The target was a stress-response A/B barrel domain-containing protein from an unclassified Candidatus Epulonipiscium.

Target sequence: MIKHIVFVKVKEESKSRLEEFKNLLLSMKENISQIRHLEVGINIKSGAVYFDIAAEICFDSLEDLDIYLKHPFHAVDVMNFIKEVNTSIAVVDYEI

Starting nanobody (VHH) sequence: QVQLVESGGGSVQAGGSLRLSCAASGQTFGILTVGWFRQAPGKEREGVAALNLYTGITYYADSVKGRFTVSLDNAKNTVYLQMNSLKPEDTALYYCAADTQFAKDPLDPEEYQYWGQGTQVTVSA

Computed backbone of the complex, before any changes:
């Protein structure tokens, strides 16, 4: 099992769009069959040390993670949203 | 500040191979896209290859597809451009470039904020 954790910080003017972003990320579960588990949360705090939204995603293998990253829904729909709103992204992948 | 340093350029005969390196230093956290560009004398700078560091998706100009491969060595903060089956028309000054956002068109030089000094590639017939 592979855990993929992503943190995104958004532009100040895009903070009003965080619920829209969360709903888009949650919709990945029904569009990308490789996702075994998905959790998305908007940070209850803000400030220089904090990212604004997090996704925690589980996959059976590194191969399934690669399929997810390159899947059209993620690579186009999700990534287009990220390109519009993000100022920073951080990613951690580990085996469980 | 991000500093980019290209290396690996040189002279080869047509059909030969070279591997270019782009080493990044300084504040490299947050680099999300790396691109390779080239400029021949009297021509505009053109996109050659690019790599999205998050998705791993690669992009290639039609003129180099199948011959060039872009790759990343995370441990060395270095992106490579492997150039095989080189042709005289590949002769140019090659630049690497980096952006802290995901480039909308990874082969468009206007999308990139940081640039190296360039390394010369010369391919003789």
């Amino acid at each position: 099992m592979i855990k993929h954790i992503v943190f995104v910080k958004v532009k100040e003017e895009s903070k009003s769009r965080l619920e829209e972003f969360k709903n888009l990320l949650l919709s990945m579960k029904e569009n990308i069959s490789q996702i075994r588990h998905l959790e998305v949360g908007i940070n209850i705090k803000s400030g220089a040390v904090y990212f604004d939204i997090a996704a925690e995603i589980c996959f059976d293998s590194l191969e399934d993670l690669d399929i997810y990253l390159k899947h059209p829904f993620h690579a186009v729909d999700v990534m287009n949203f990220i390109k519009e709103v993000n100022t920073s992204i951080a990613v951690v992948d580990y085996e469980i | 500040q991000v500093q980019l340093v290209e290396s690996g350029g040189g002279s080869v005969q047509a059909g030969g191979s070279l591997r270019l390196s782009c080493a990044a230093s300084g504040q490299t956290f947050g680099i999300l896209t790396v691109g390779w560009f080239r400029q021949a004398p009297g021509k505009e700078r053109e996109g050659v290859a690019a790599l999205n560091l998050y998705t791993g998706i690669t992009y290639y100009a039609d003129s180099v597809k199948g011959r060039f491969t872009v790759s990343l060595d995370n441990a060395k903060n270095t992106v490579y451009l492997q150039m095989n089956s080189l042709k005289p028309e590949d002769t140019a000054l090659y630049y690497c470039a980096a952006d802290t956002q995901f480039a909308k068109d990874p082969l468009d030089p206007e999308e990139y904020q940081y640039w190296g000094q360039g390394t010369q590639v010369t391919v003789s017939a």

All the structures and binding outcomes here were computed, and none was measured.

## Design 1: P106E

The predicted effect on affinity of P106E, in the binder's CDR3, was beneficial. The proline had made no lasting contact with the target, whereas the glutamate formed a salt bridge with K83 on a target helix. Pairing a negative side chain with that lysine probably accounted for the gain. This became the working design.

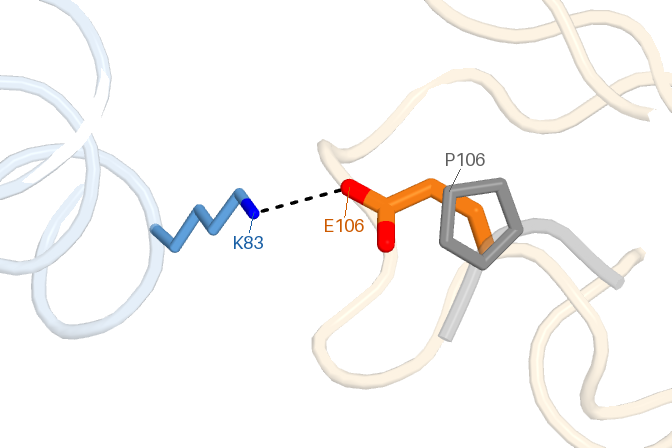
P106E beside target K83, with the old side chain in gray, the new one in orange and the target residue in blue. The close-ups each come from a single predicted structure, whose polar contacts are dashed; some don't hold up in repeat predictions, and the text doesn't count them.

## Design 2: Y54R

The modeled complex suggested that Y54R, in CDR2, greatly loosened binding compared with the working design. The tyrosine had hydrogen-bonded to target H4 and nestled against H4, L69, H74, M79, I89 and V91, a largely nonpolar pocket between helix and strand residues. The arginine could not be placed reliably. Its charged, flexible side chain was presumably a poor substitute for a ring there.

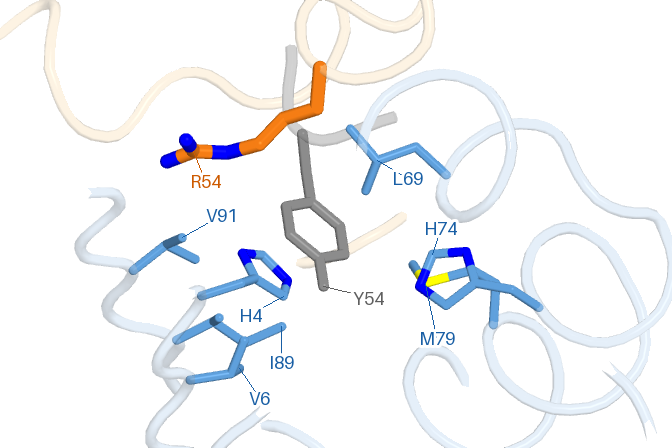
Y54R with target H4, V6, L69, H74, M79, I89 and V91.

## Design 3: Y54S

Consider Y54S. Relative to the working design, it sharply lowered predicted affinity. Where tyrosine had filled the target pocket, the serine's placement was uncertain. Serine kept a hydroxyl but was likely much too small and polar to replace the ring against target M79, I89 and V91.

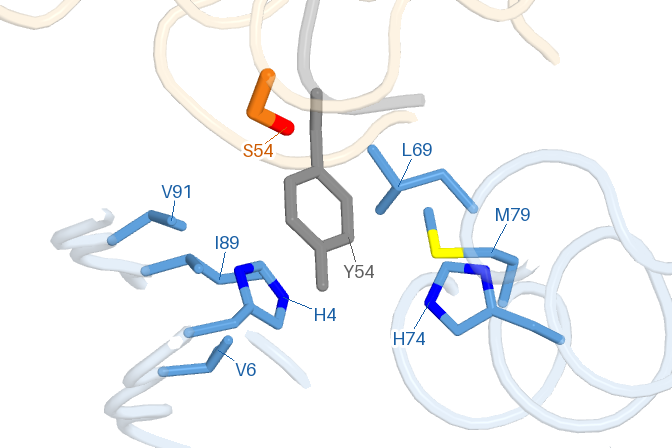
Y54S among target H4, V6, L69, H74, M79, I89 and V91.

## Design 4: F102I

For F102I, in CDR3, the verdict was that predicted binding worsened. The phenylalanine had rested against target M79, I82, K83 and I89. Isoleucine kept the others but lost I82, and binder I57 also came away from target K70. Being hydrophobic was apparently not enough, as the shorter, branched side chain covered this patch less fully than a flat ring.

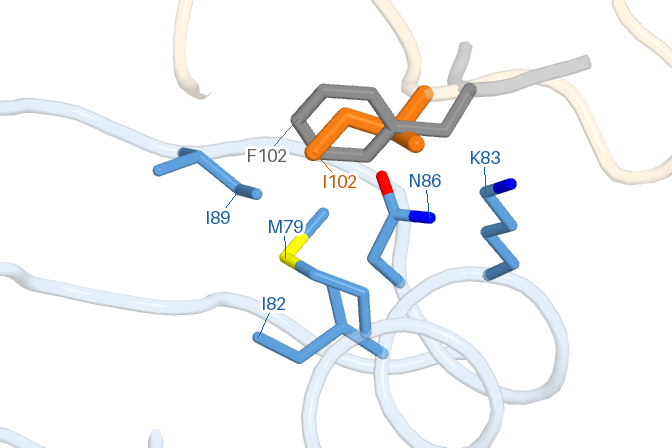
F102I with target M79, I82, K83, N86 and I89.

## Design 5: N52W

The expected effect of N52W, in CDR2, on affinity was strongly detrimental. The asparagine had only grazed target M79. Tryptophan lay against M79 and K83, and binder F102 picked up target N86. Those added contacts did not explain the drop, though a bulky ring may have crowded a surface that F102 already used.

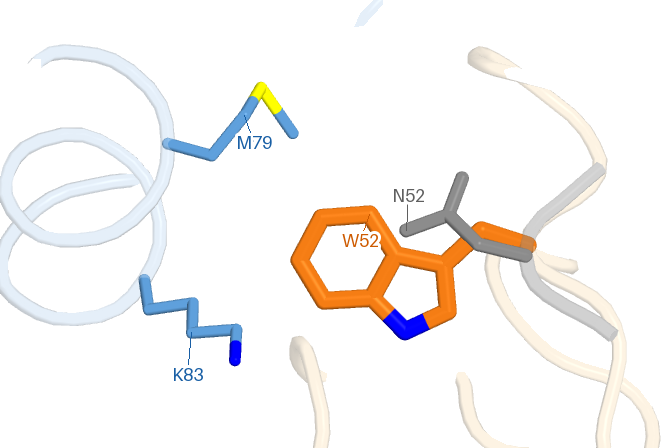
N52W beside target M79 and K83.

## Design 6: F102W

Modeling suggested that F102W loosened binding versus the working design. Tryptophan kept target M79, K83 and I89 but traded I82 for N86, while binder L32, in CDR1, lost its contact with target I89. The larger ring probably sat differently on the patch, giving up nonpolar packing for contact with a polar loop residue.

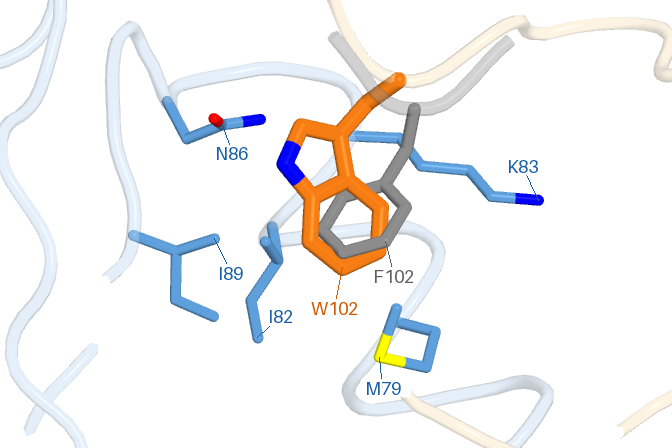
F102W against target M79, I82, K83, N86 and I89.

## Design 7: T55P

Take T55P, in CDR2, which lowered predicted affinity relative to the working design. Threonine had leaned on target M79. Proline reached L69 and H74 as well, and binder I57 gained target A75, so the contacts alone did not account for the loss. Proline restricts the backbone and lacks an amide hydrogen, which may have strained the loop beside binder Y54.

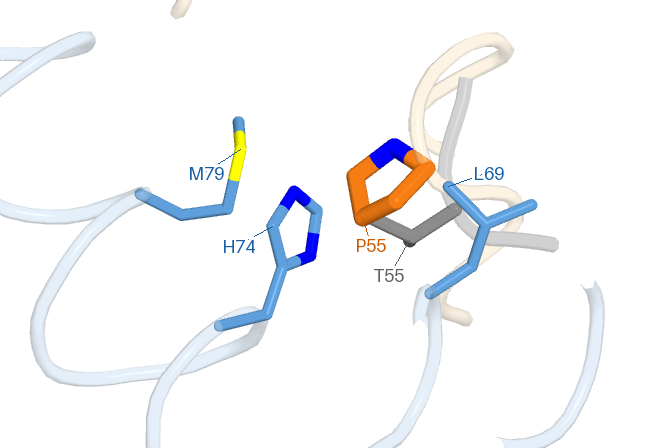
T55P with target L69, H74 and M79.

## Design 8: T33E

The verdict on T33E, in CDR1, was improved predicted binding. Neither threonine nor glutamate touched the target consistently, so no direct contact explained the gain. Longer-range attraction to target lysines or an effect on loop shape was possible, but only as a guess. T33E joined P106E in the working design.

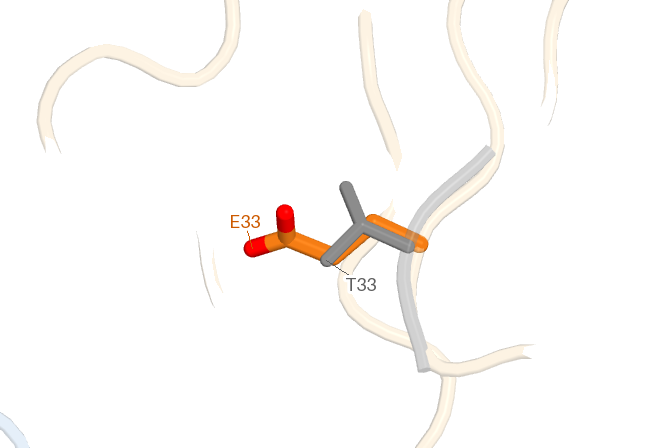
T33E, with no target residue near enough to draw.

## Design 9: T100S

The computed effect of T100S on affinity was beneficial. This CDR3 position had no stable contact with the target before or after the swap, but nearby binder F102 gained packing against target N86. Removing threonine's methyl group may have let the loop settle more comfortably. T100S was carried forward with T33E and P106E.

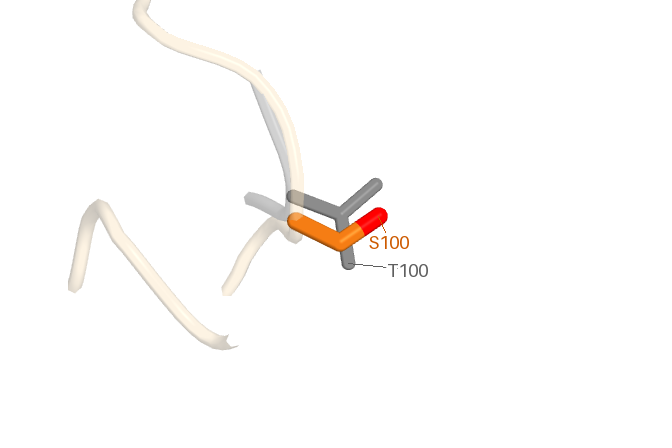
T100S, with no target residue close enough to show.

## Design 10: Y54W

In the modeled complex, Y54W loosened binding compared with the updated working design. Tryptophan retained the tyrosine's packing partners and added target V6 and I82, but lost the hydrogen bond to H4. Touching more of the pocket did not mean fitting it better, and the double ring may have been too bulky to sit without strain.

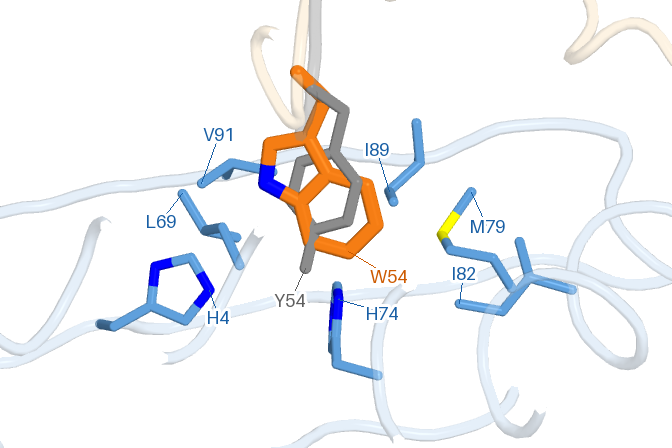
Y54W among target H4, L69, H74, M79, I82, I89 and V91.

## Design 11: Q101G

Consider Q101G, in CDR3. Expected affinity fell relative to the working design. The glutamine had hydrogen-bonded to the backbone of T87, on a target strand, while glycine made no persistent contact. The missing bond was not necessarily the cause, since glycine also makes a backbone more flexible and could have unsettled the loop carrying binder F102.

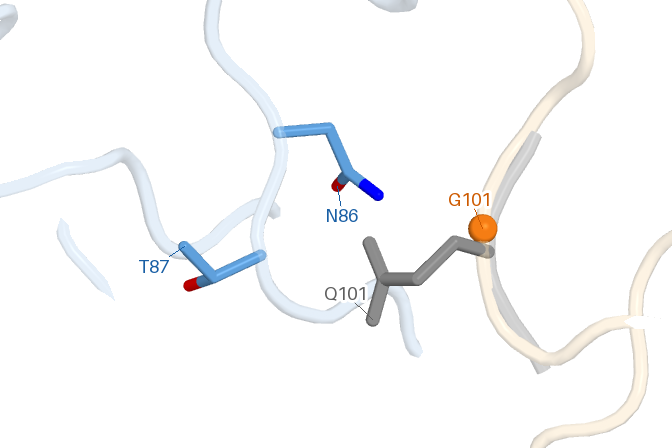
Q101G beside target N86 and T87.

## Design 12: E106Y

With E106Y, the computed verdict was worse binding. Tyrosine still lay against target K83, but the salt bridge was gone, and binder F102 lost contact with target N86. A neutral ring alongside the lysine seemed a poorer partner than an opposite charge, so the glutamate stayed.

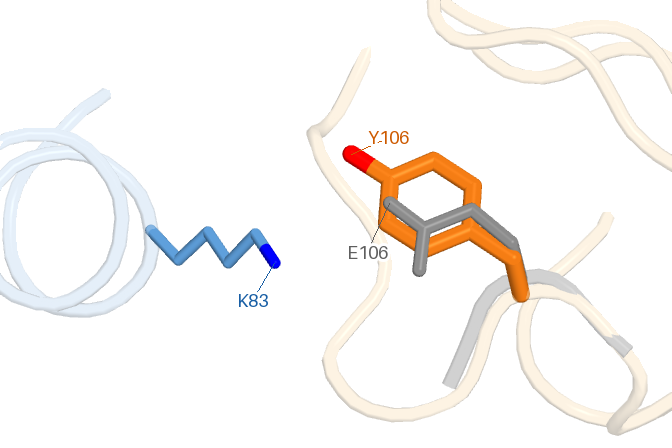
E106Y next to target K83.

## Design 13: G56S

For G56S, in CDR2, essentially no effect on affinity was predicted. Glycine and serine each only brushed target K70. This peripheral position apparently had room for a small side chain but offered it little to do. The working design kept G56.

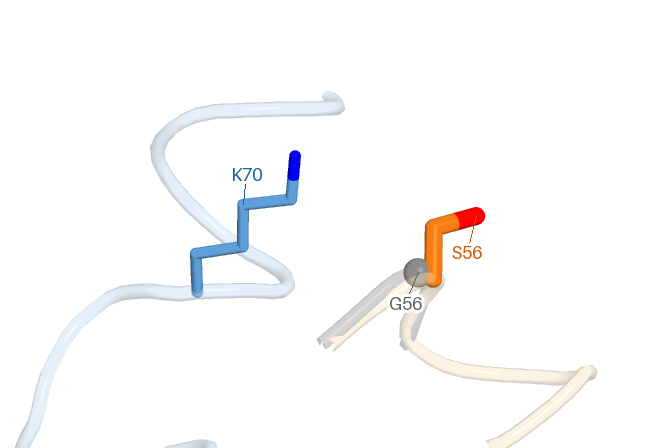
G56S near target K70.

## Design 14: F102T

The model suggested that F102T made binding far looser than in the working design. Phenylalanine had by then spanned target M79, I82, K83, N86 and I89, whereas threonine reached only M79. Binder Y54 also lost target I89, and binder Q101 lost its hydrogen bond to the target T87 backbone. The phenyl ring thus appeared both to cover its own patch and to help seat its neighbors.

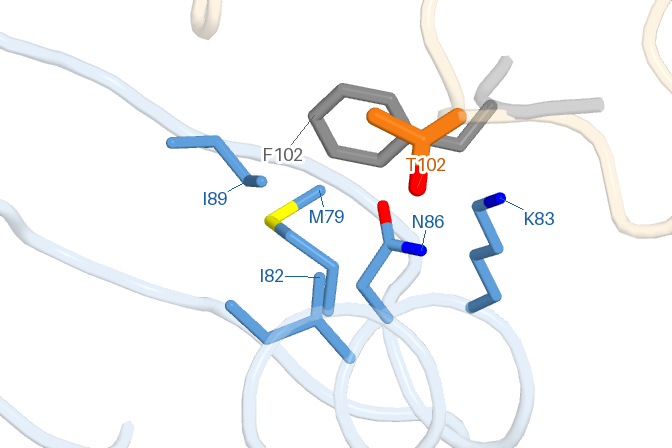
F102T with target M79, I82, K83, N86 and I89.

## Design 15: Y54F

Take Y54F, which left predicted affinity about level with the working design. Without the hydroxyl, the hydrogen bond to target H4 disappeared, as did packing with H4, L69 and H74. The ring kept target M79, I89 and V91 and gained V6. This suggested that a single aromatic ring on the nonpolar side of the pocket mattered more than the hydrogen bond. Y54 was retained.

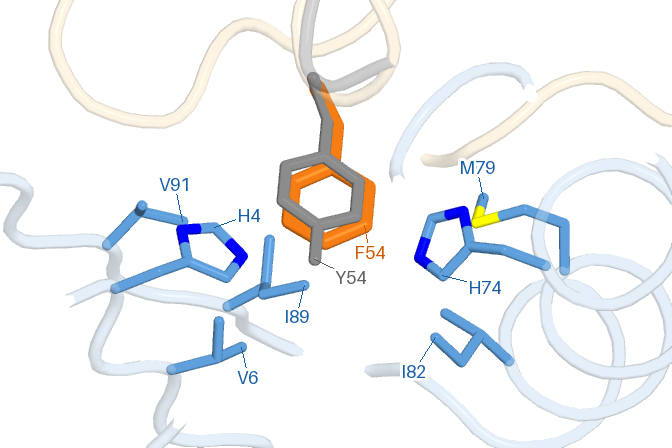
Y54F among target H4, V6, H74, M79, I82, I89 and V91.

## Design 16: A103D

The verdict for A103D, in CDR3, was much worse predicted binding. Like alanine, aspartate hydrogen-bonded through its backbone to target K83. Elsewhere, however, binder I57 lost target A75, binder Q101 lost its bond to target T87, and binder F102 lost target N86. Despite the nearby lysine, the acid formed no salt bridge, and accommodating a larger, polar side chain may have shifted the binder.

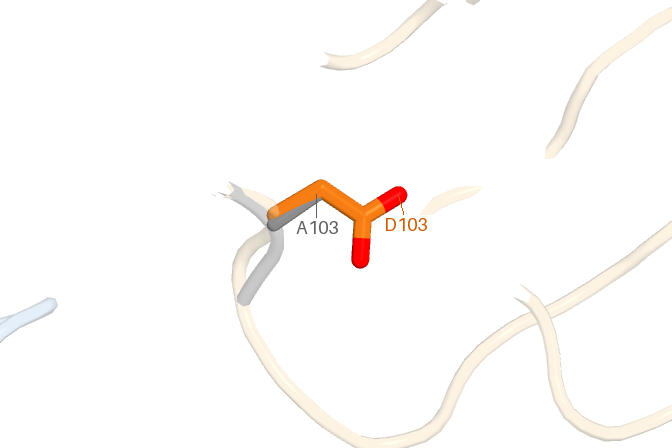
A103D, with no target residue near enough to draw.

## Design 17: Q101N

The expected effect of Q101N on affinity was negligible. The shorter asparagine gave up the hydrogen bond to the target T87 backbone and only skimmed target N86. That bond therefore looked dispensable, making loop flexibility the likelier reason for the earlier glycine result. The working design kept Q101.

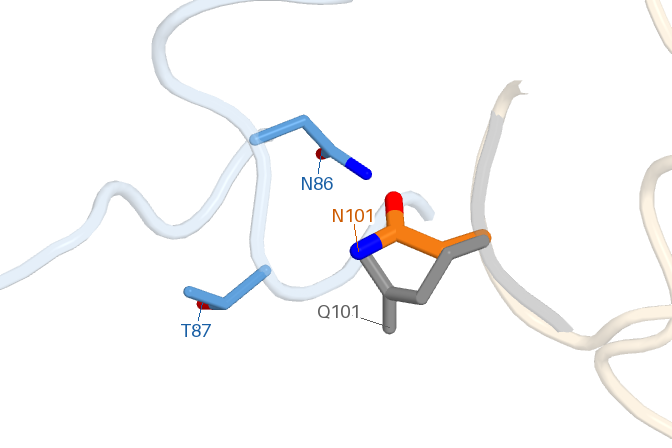
Q101N beside target N86 and T87.

## Design 18: A103N

The modeled complex indicated that A103N greatly weakened binding versus the working design. Alanine's backbone hydrogen bond to target K83 gave way to a glancing contact, and binder F102 lost target N86. Since neutral asparagine and charged aspartate both fared badly, size or polarity seemed a better explanation than charge alone.

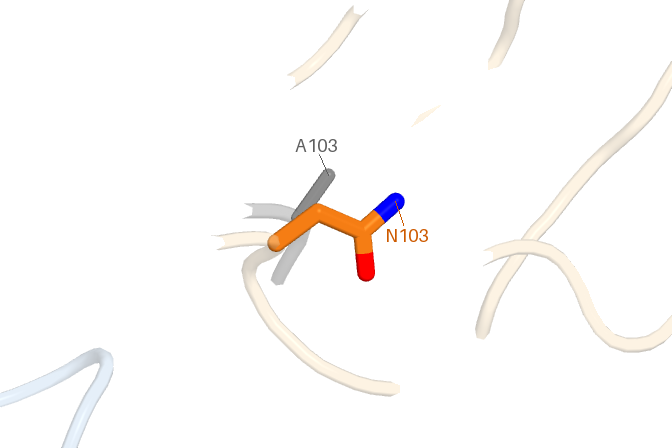
A103N, with no target residue close enough to show.

## The final design and what the target favored

The best design combined T33E, T100S and P106E. It was predicted to bind far better than the starting nanobody, and its interface was modeled with confidence.

Final sequence: QVQLVESGGGSVQAGGSLRLSCAASGQTFGILEVGWFRQAPGKEREGVAALNLYTGITYYADSVKGRFTVSLDNAKNTVYLQMNSLKPEDTALYYCAADSQFAKDELDPEEYQYWGQGTQVTVSA

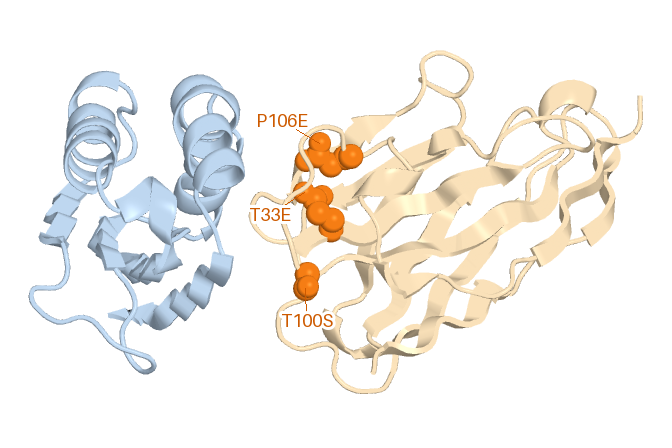
The whole final complex, with the target in pale blue, the binder in pale orange and side chains that differ from the start as orange spheres.

The predictions favored an interface built around aromatic rings at binder positions 54 and 102. Position 54 took tyrosine or phenylalanine in the pocket around target M79, I89 and V91. Position 102 did best with phenylalanine, lying across target M79, I82, K83, N86 and I89. Around them, binder L32 met target I89, binder T55 met target M79, and binder I57 met target K70 and A75.

Target K83 was best served by a salt bridge from glutamate at binder position 106 and a backbone hydrogen bond from a small alanine at 103. Binder position 101 accepted glutamine or asparagine, and 56 accepted glycine or serine. Glutamate at 33 and serine at 100 were also favored, apparently for indirect reasons.

The predictions argued against tryptophan at binder positions 52, 54 and 102 and proline at 55, even where these added contacts. They also disfavored the nonaromatic replacements tried at 54 and 102, glycine at 101, aspartate or asparagine at 103, and giving up the negative charge at 106.